The target was a PqqD family protein from Candidatus Cryptobacteroides sp.

Target sequence: MKIRNRHNIRLRKMGSRYMIVNPSSSAINMTDVYTLNESAAFLMRKCLDSESFEIADLVSWLMEEYDVAPELATADATATAEEWLRLELAES

Starting minibinder, 64 residues: RKRSYRELLRSSESGRPISIERSARETVRELAREYGVSEEEFWRGIREDFEEFHRRLEERLRRR

Here is the predicted structure of the unmutated complex.
């Protein structure tokens, strides 16, 4: 399953936090702003630098950066992708 | 050299090693204070031009 982030999402480190801003929100519901932890920001950066990705890519990126077993990386990457889709930060 | 996933989980406020949350008002208030701007100014800057606002805020911190 190919996934891609929505266009115009911006990721920036602000002080001790990582934030993303989705400026494509409607005028009524203005800009959505989210706070990410370090690992989420790492993955989001990888995703934003790619035209598309799969859950397997998230797993590979996690295992390259963190000392995590394949089974746990798969579970956490899957949950992350599902959450991003639910929040409309990504689309398939 | 890989980073510690256990440490990541231990330090997580949400209890999840990979977390994203809609920014709480308290978080915005803390960041606005850290940068020396009001909450209203912070939200306005993010909505209007996040990249330019971010650049100005980081420059302001570097001066201090």
């Amino acid at each position: 399953m190919k996934i891609r982030n929505r266009h115009n999402i911006r990721l920036r480190k602000m002080g001790s936090r990582y934030m993303i801003v989705n400026p494509s929100s409607s005028a009524i519901n203005m800009t959505d702003v989210y706070t990410l932890n370090e690992s989420a920001a790492f993955l989001m950066r990888k995703c934003l630098d790619s035209e598309s990705f799969e859950i397997a890519d998230l797993v590979s990126w996690l295992m390259e950066e963190y000392d995590v077993a394949p089974e746990l990386a798969t579970a956490d990457a899957t949950a992350t992708a599902e959450e991003w889709l639910r929040l409309e930060l990504a689309e398939s | 050299r890989k980073r510690s996933y256990r440490e990541l989980l231990r330090s997580s406020e949400s209890g999840r090693p990979i977390s994203i949350e809609r920014s709480a008002r308290e978080t915005v208030r803390e960041l606005a204070r850290e940068y020396g701007v009001s909450e209203e100014e912070f939200w306005r800057g993010i909505r209007e031009d996040f990249e330019e606002f971010h650049r100005r805020l980081e420059e302001r911190l570097r001066r201090r």

Nothing was measured in the laboratory; every structure and every effect on binding was a computed prediction.

## Variant 1: S19→P

After the replacement S19→P, the binder showed a large loss in predicted affinity relative to the starting design. S19, in a binder loop, had made backbone hydrogen bonds with target N37, whereas the variant could not be placed reliably on the target. Proline lacks an amide hydrogen and restricts the backbone, which probably spoiled this pairing. Serine was kept.

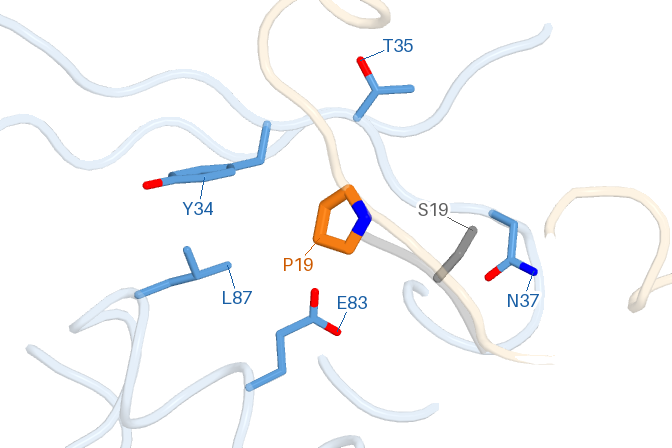
S19→P laid onto the earlier pose near target Y34, T35 and N37, with the old side chain gray, the new one orange and target residues blue. In every panel, a dashed line is a polar contact in that particular model; a bond that most other predictions lack is treated as absent in the text.

## Variant 2: I18→K

Versus the starting design, the I18→K variant was predicted to bind far worse. The loop isoleucine had nestled among target S39, A40, L43, L62, D76 and T80; with lysine, no dependable complex emerged. The likely cause was the cost of burying a charge in a largely nonpolar pocket, and the replacement was discarded.

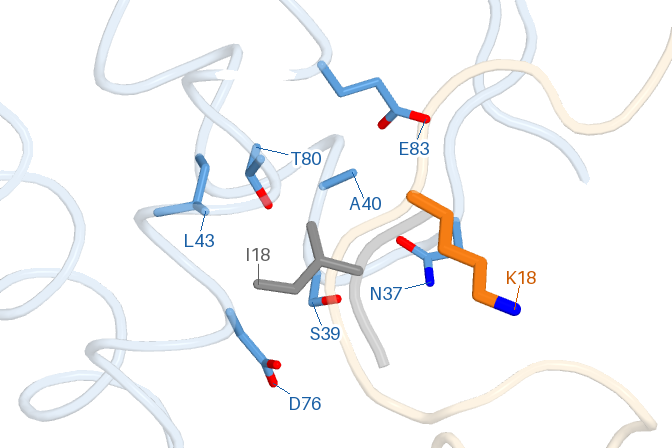
I18→K among target S39, A40, L43, D76 and T80.

## Variant 3: R3→N and I18→R

With R3→N and I18→R together, predicted binding moved sharply downward. Binder R3, in the N-terminal loop, had formed salt bridges with target E38 and E65, but the variant's position was too uncertain to assign new contacts. A charge at position 18 was again a plausible cause, although the two effects could not be separated. Neither replacement was kept.

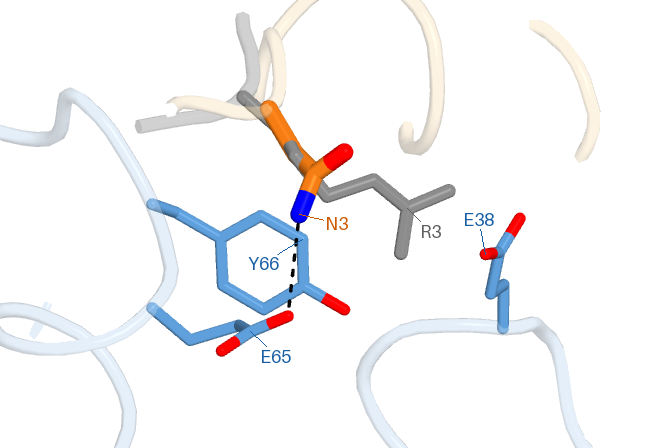
R3→N beside target E38, E65 and Y66.

## Variant 4: F42→N

What F42→N did was reduce predicted binding. The phenylalanine in binder helix 3 had rested against target M14 and M19, while the small, polar asparagine only grazed M14. Binder T27 and E30 also lost contact with target R17, and a new salt bridge from binder D49 to target R12 evidently did not compensate. The methionines seemed to need a nonpolar partner, and F42 stayed.

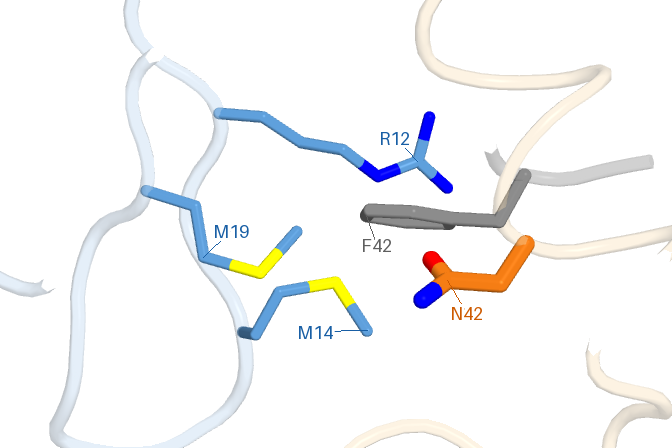
F42→N near target R12, M14 and M19, with the old binder laid onto the new pose.

## Variant 5: P17→R

The binder was changed by P17→R, and no net effect on predicted binding followed. Arginine preserved this loop position's backbone hydrogen bonds to target N37 and S39, and added contact with L72 and a salt bridge with D76. These gains may have been offset by the loss of proline's rigidity. The starting design remained the best design so far.

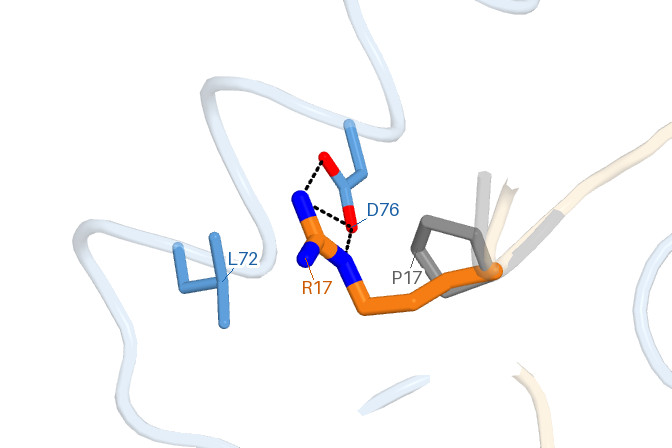
P17→R beside target L72 and D76.

## Variant 6: R3→K

After R3→K, predicted affinity was about level with that of the starting design. Lysine lost the salt bridge to target E38 but retained the one to E65, the packing against E65 and Y66, and the backbone pairing with E65 and D67. The E38 bridge therefore appeared dispensable. The replacement was not carried forward.

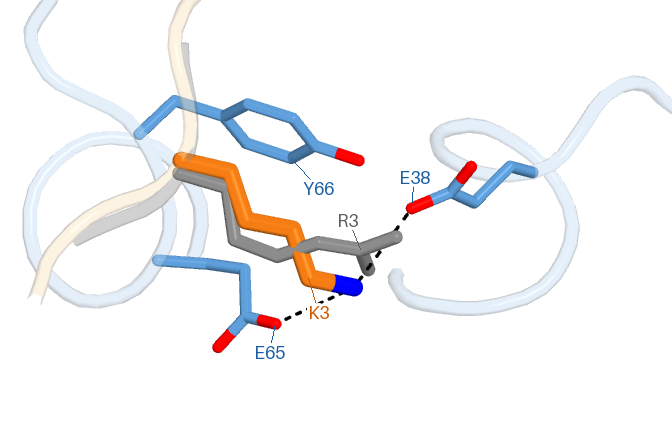
R3→K beside target E38, E65 and Y66.

## Variant 7: E34→Y

Versus the starting design, the E34→Y variant was predicted to bind better. The glutamate in binder helix 2 had scarcely reached target G15 and S16, whereas tyrosine lay against G15. Glycine leaves its backbone exposed, and a flat ring probably covered that surface well. Elsewhere, binder W43 gained contact with target N29. This variant became the best design so far.

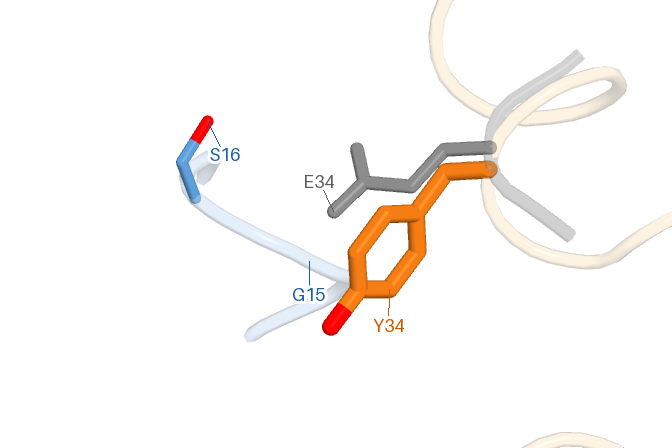
E34→Y beside target G15 and S16.

## Variant 8: F50→M

With F50→M, predicted binding moved neither up nor down appreciably. In binder helix 4, methionine reproduced the phenylalanine's contacts with target R10, R12, M14 and V21 and added L11, although binder E51 lost its salt bridge to R10. A flexible nonpolar chain apparently served about as well as a ring. F50 was retained.

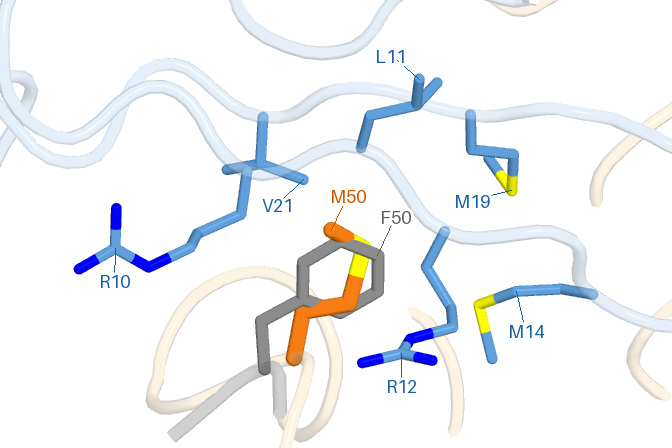
F50→M among target R10, L11, R12, M14 and V21.

## Variant 9: P17→L

The effect of P17→L was to reduce predicted binding greatly. Proline's backbone had been hydrogen-bonded to target N37 and S39, but the leucine variant had no trustworthy bound structure. Since arginine had been tolerated, loss of the ring alone could not explain this. Perhaps leucine gave up rigidity without supplying a compensating salt bridge. It was discarded.

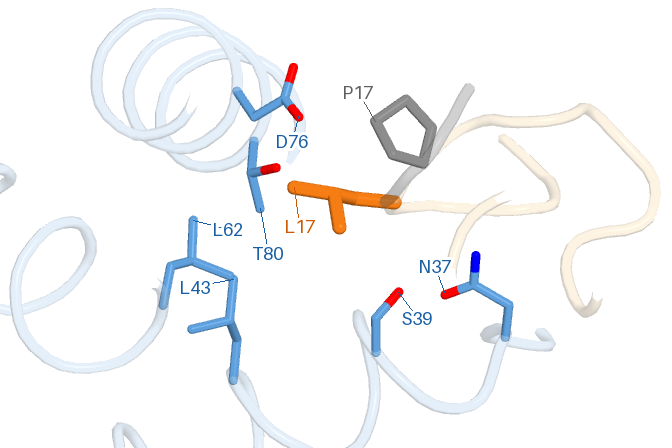
P17→L near target N37, S39 and D76.

## Variant 10: R3→P and Y5→F

The binder was changed by R3→P and Y5→F, and severe impairment of predicted binding followed. Proline kept the backbone bond to target D67 but lost the one to E65, along with the E38 salt bridge. In binder helix 1, phenylalanine lacked the hydroxyl that had bonded to target D76, and its links to L62, D67 and L72 also disappeared. Either replacement could have been responsible, and both were dropped.

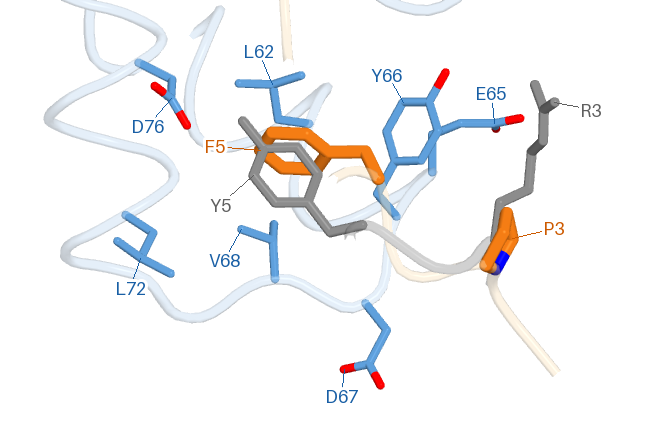
R3→P and Y5→F near target E65, Y66, D67, V68 and D76.

## Variant 11: R3→H and E21→R

After R3→H and E21→R, predicted affinity roughly matched that of the best design so far. Histidine gave up the salt bridge to target E38, gained a hydrogen bond to E65 and preserved the backbone pairing with E65 and D67. At loop position 21, the backbone bond to target T35 survived the charge reversal. Both positions seemed to work mainly through the backbone. Neither replacement was adopted.

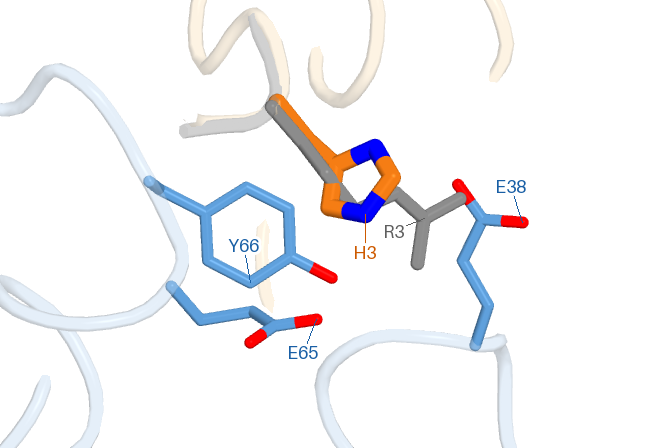
R3→H beside target E38, E65 and Y66.

## Variant 12: S23→A

Versus the best design so far, the S23→A variant was predicted to bind better. Alanine lost the loop serine's side-chain hydrogen bonds to target V33 and T35 but kept its packing and backbone pairing with V33. Binder E21 gained another hydrogen bond to T35. Possibly the hydroxyl's bonds had not repaid the cost of removing it from water. S23→A was carried forward with E34→Y.

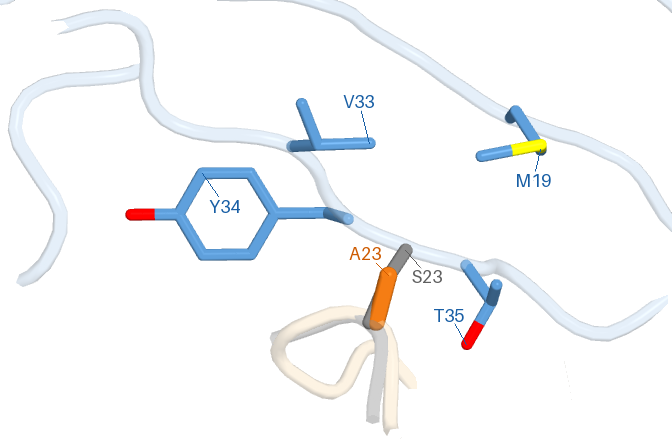
S23→A near target M19, V33, Y34 and T35.

## Variant 13: E51→Y

For E51→Y, the direction of predicted binding was downward. The glutamate in binder helix 4 had formed salt bridges with target R10 and R12, whereas tyrosine merely leaned against R12. This basic patch appeared to favor an opposite charge over aromatic bulk, and E51 stayed.

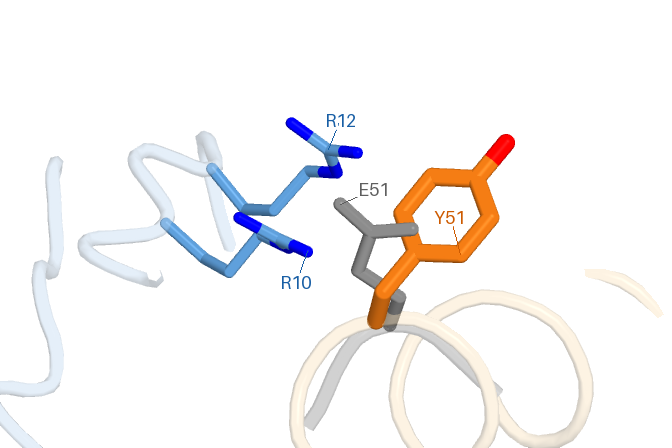
E51→Y beside target R10 and R12.

## Variant 14: P17→R and A23→P

The binder received P17→R and A23→P, and an enhancement of predicted binding followed. Arginine again added contact with target L72 and a salt bridge with D76. Proline gave up the backbone bond to target V33 but extended its packing to Y34 and T35, and may have stiffened the loop.

The earlier neutral result for P17→R hinted that proline mattered, but A23→P was never tried alone, so the gain belonged to the pair. Both entered the best design so far.

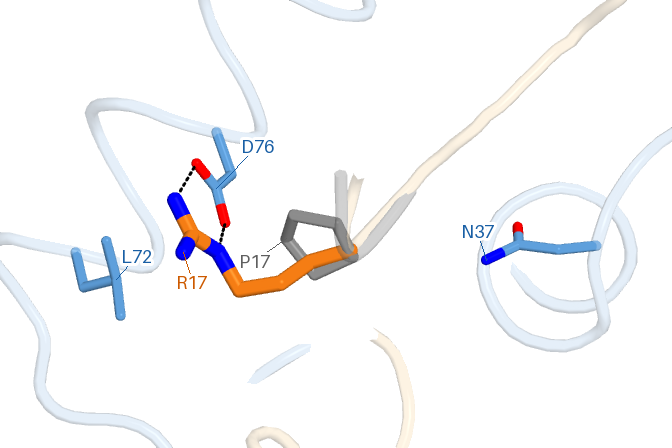
P17→R near target N37, L72 and D76.

## Variant 15: R22→P

In essence, R22→P left predicted binding as it was. The loop arginine had formed a salt bridge with target D32 and had both packed and hydrogen-bonded with target Y34; proline only brushed V33, Y34 and T35. The contacts did not explain why these losses cost so little. R22 was retained.

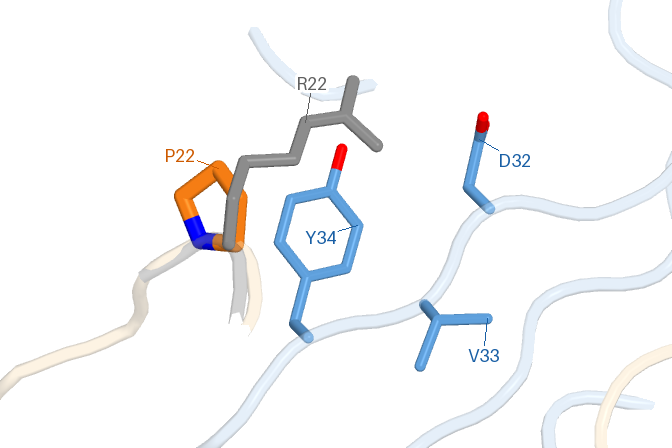
R22→P beside target D32, V33 and Y34.

## Variant 16: F50→P

After F50→P, the binder lost predicted affinity relative to the best design so far. Phenylalanine had spanned target R10, R12, M14, M19 and V21, of which proline reached only V21. Unlike methionine, proline was probably too short to cover this surface, and it may also have distorted helix 4. It was discarded.

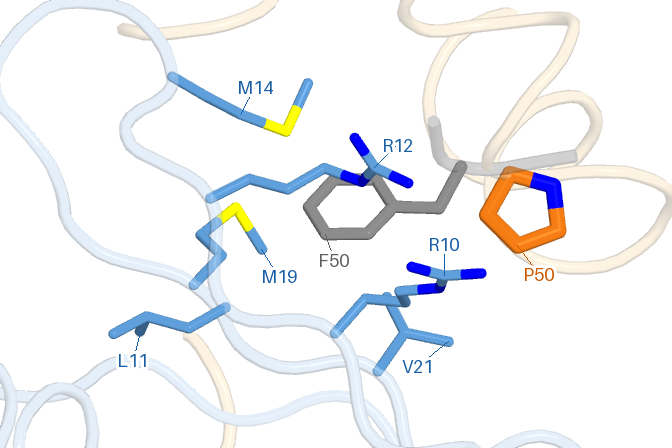
F50→P among target R10, R12, M14, M19 and V21.

## Variant 17: K2→H

Versus the best design so far, the K2→H variant was predicted to bind about equally well. In the N-terminal loop, histidine maintained the contacts with target E65, Y66 and D67 but lost lysine's hydrogen bond to the M63 backbone. That bond presumably contributed little. K2 was kept.

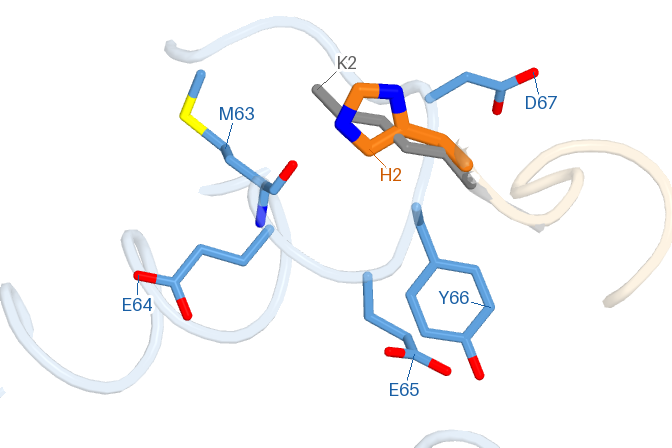
K2→H near target M63, E65, Y66 and D67.

## The final design

The best design overall was variant 14, which carried P17→R, S23→P and E34→Y relative to the starting design and was predicted to bind far better than it.

Final sequence: RKRSYRELLRSSESGRRISIERPARETVRELARYYGVSEEEFWRGIREDFEEFHRRLEERLRRR

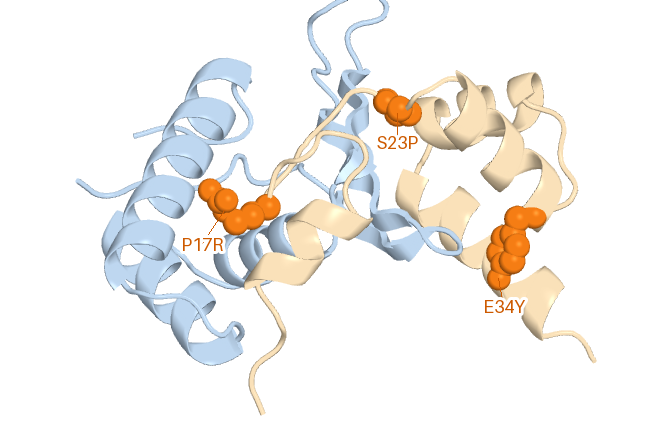
The whole final complex, with the target pale blue, the binder pale orange and the side chains that differ from the start as orange spheres.

## What the target wanted

The predictions favored nonpolar side chains at three binder positions: isoleucine at 18, in the pocket lined by target A40, L43 and L62; phenylalanine at 42, against target M14 and M19; and phenylalanine or methionine at 50, across target R10, R12, M14 and V21. They also favored an acid at 51, facing the two arginines, and tyrosine at 34, over target G15.

In the binder's loops, they favored intact backbone pairing from position 3 to target E65 and D67, and from position 19 to target N37. Position 23 did better with alanine than with serine, and better again with proline when arginine occupied 17. Positions 2, 3, 21 and 22 tolerated some variety.

The predictions argued against a positive charge at 18, leucine at 17, a small polar residue at 42, tyrosine at 51, proline at 19 or 50, and R3→P combined with Y5→F.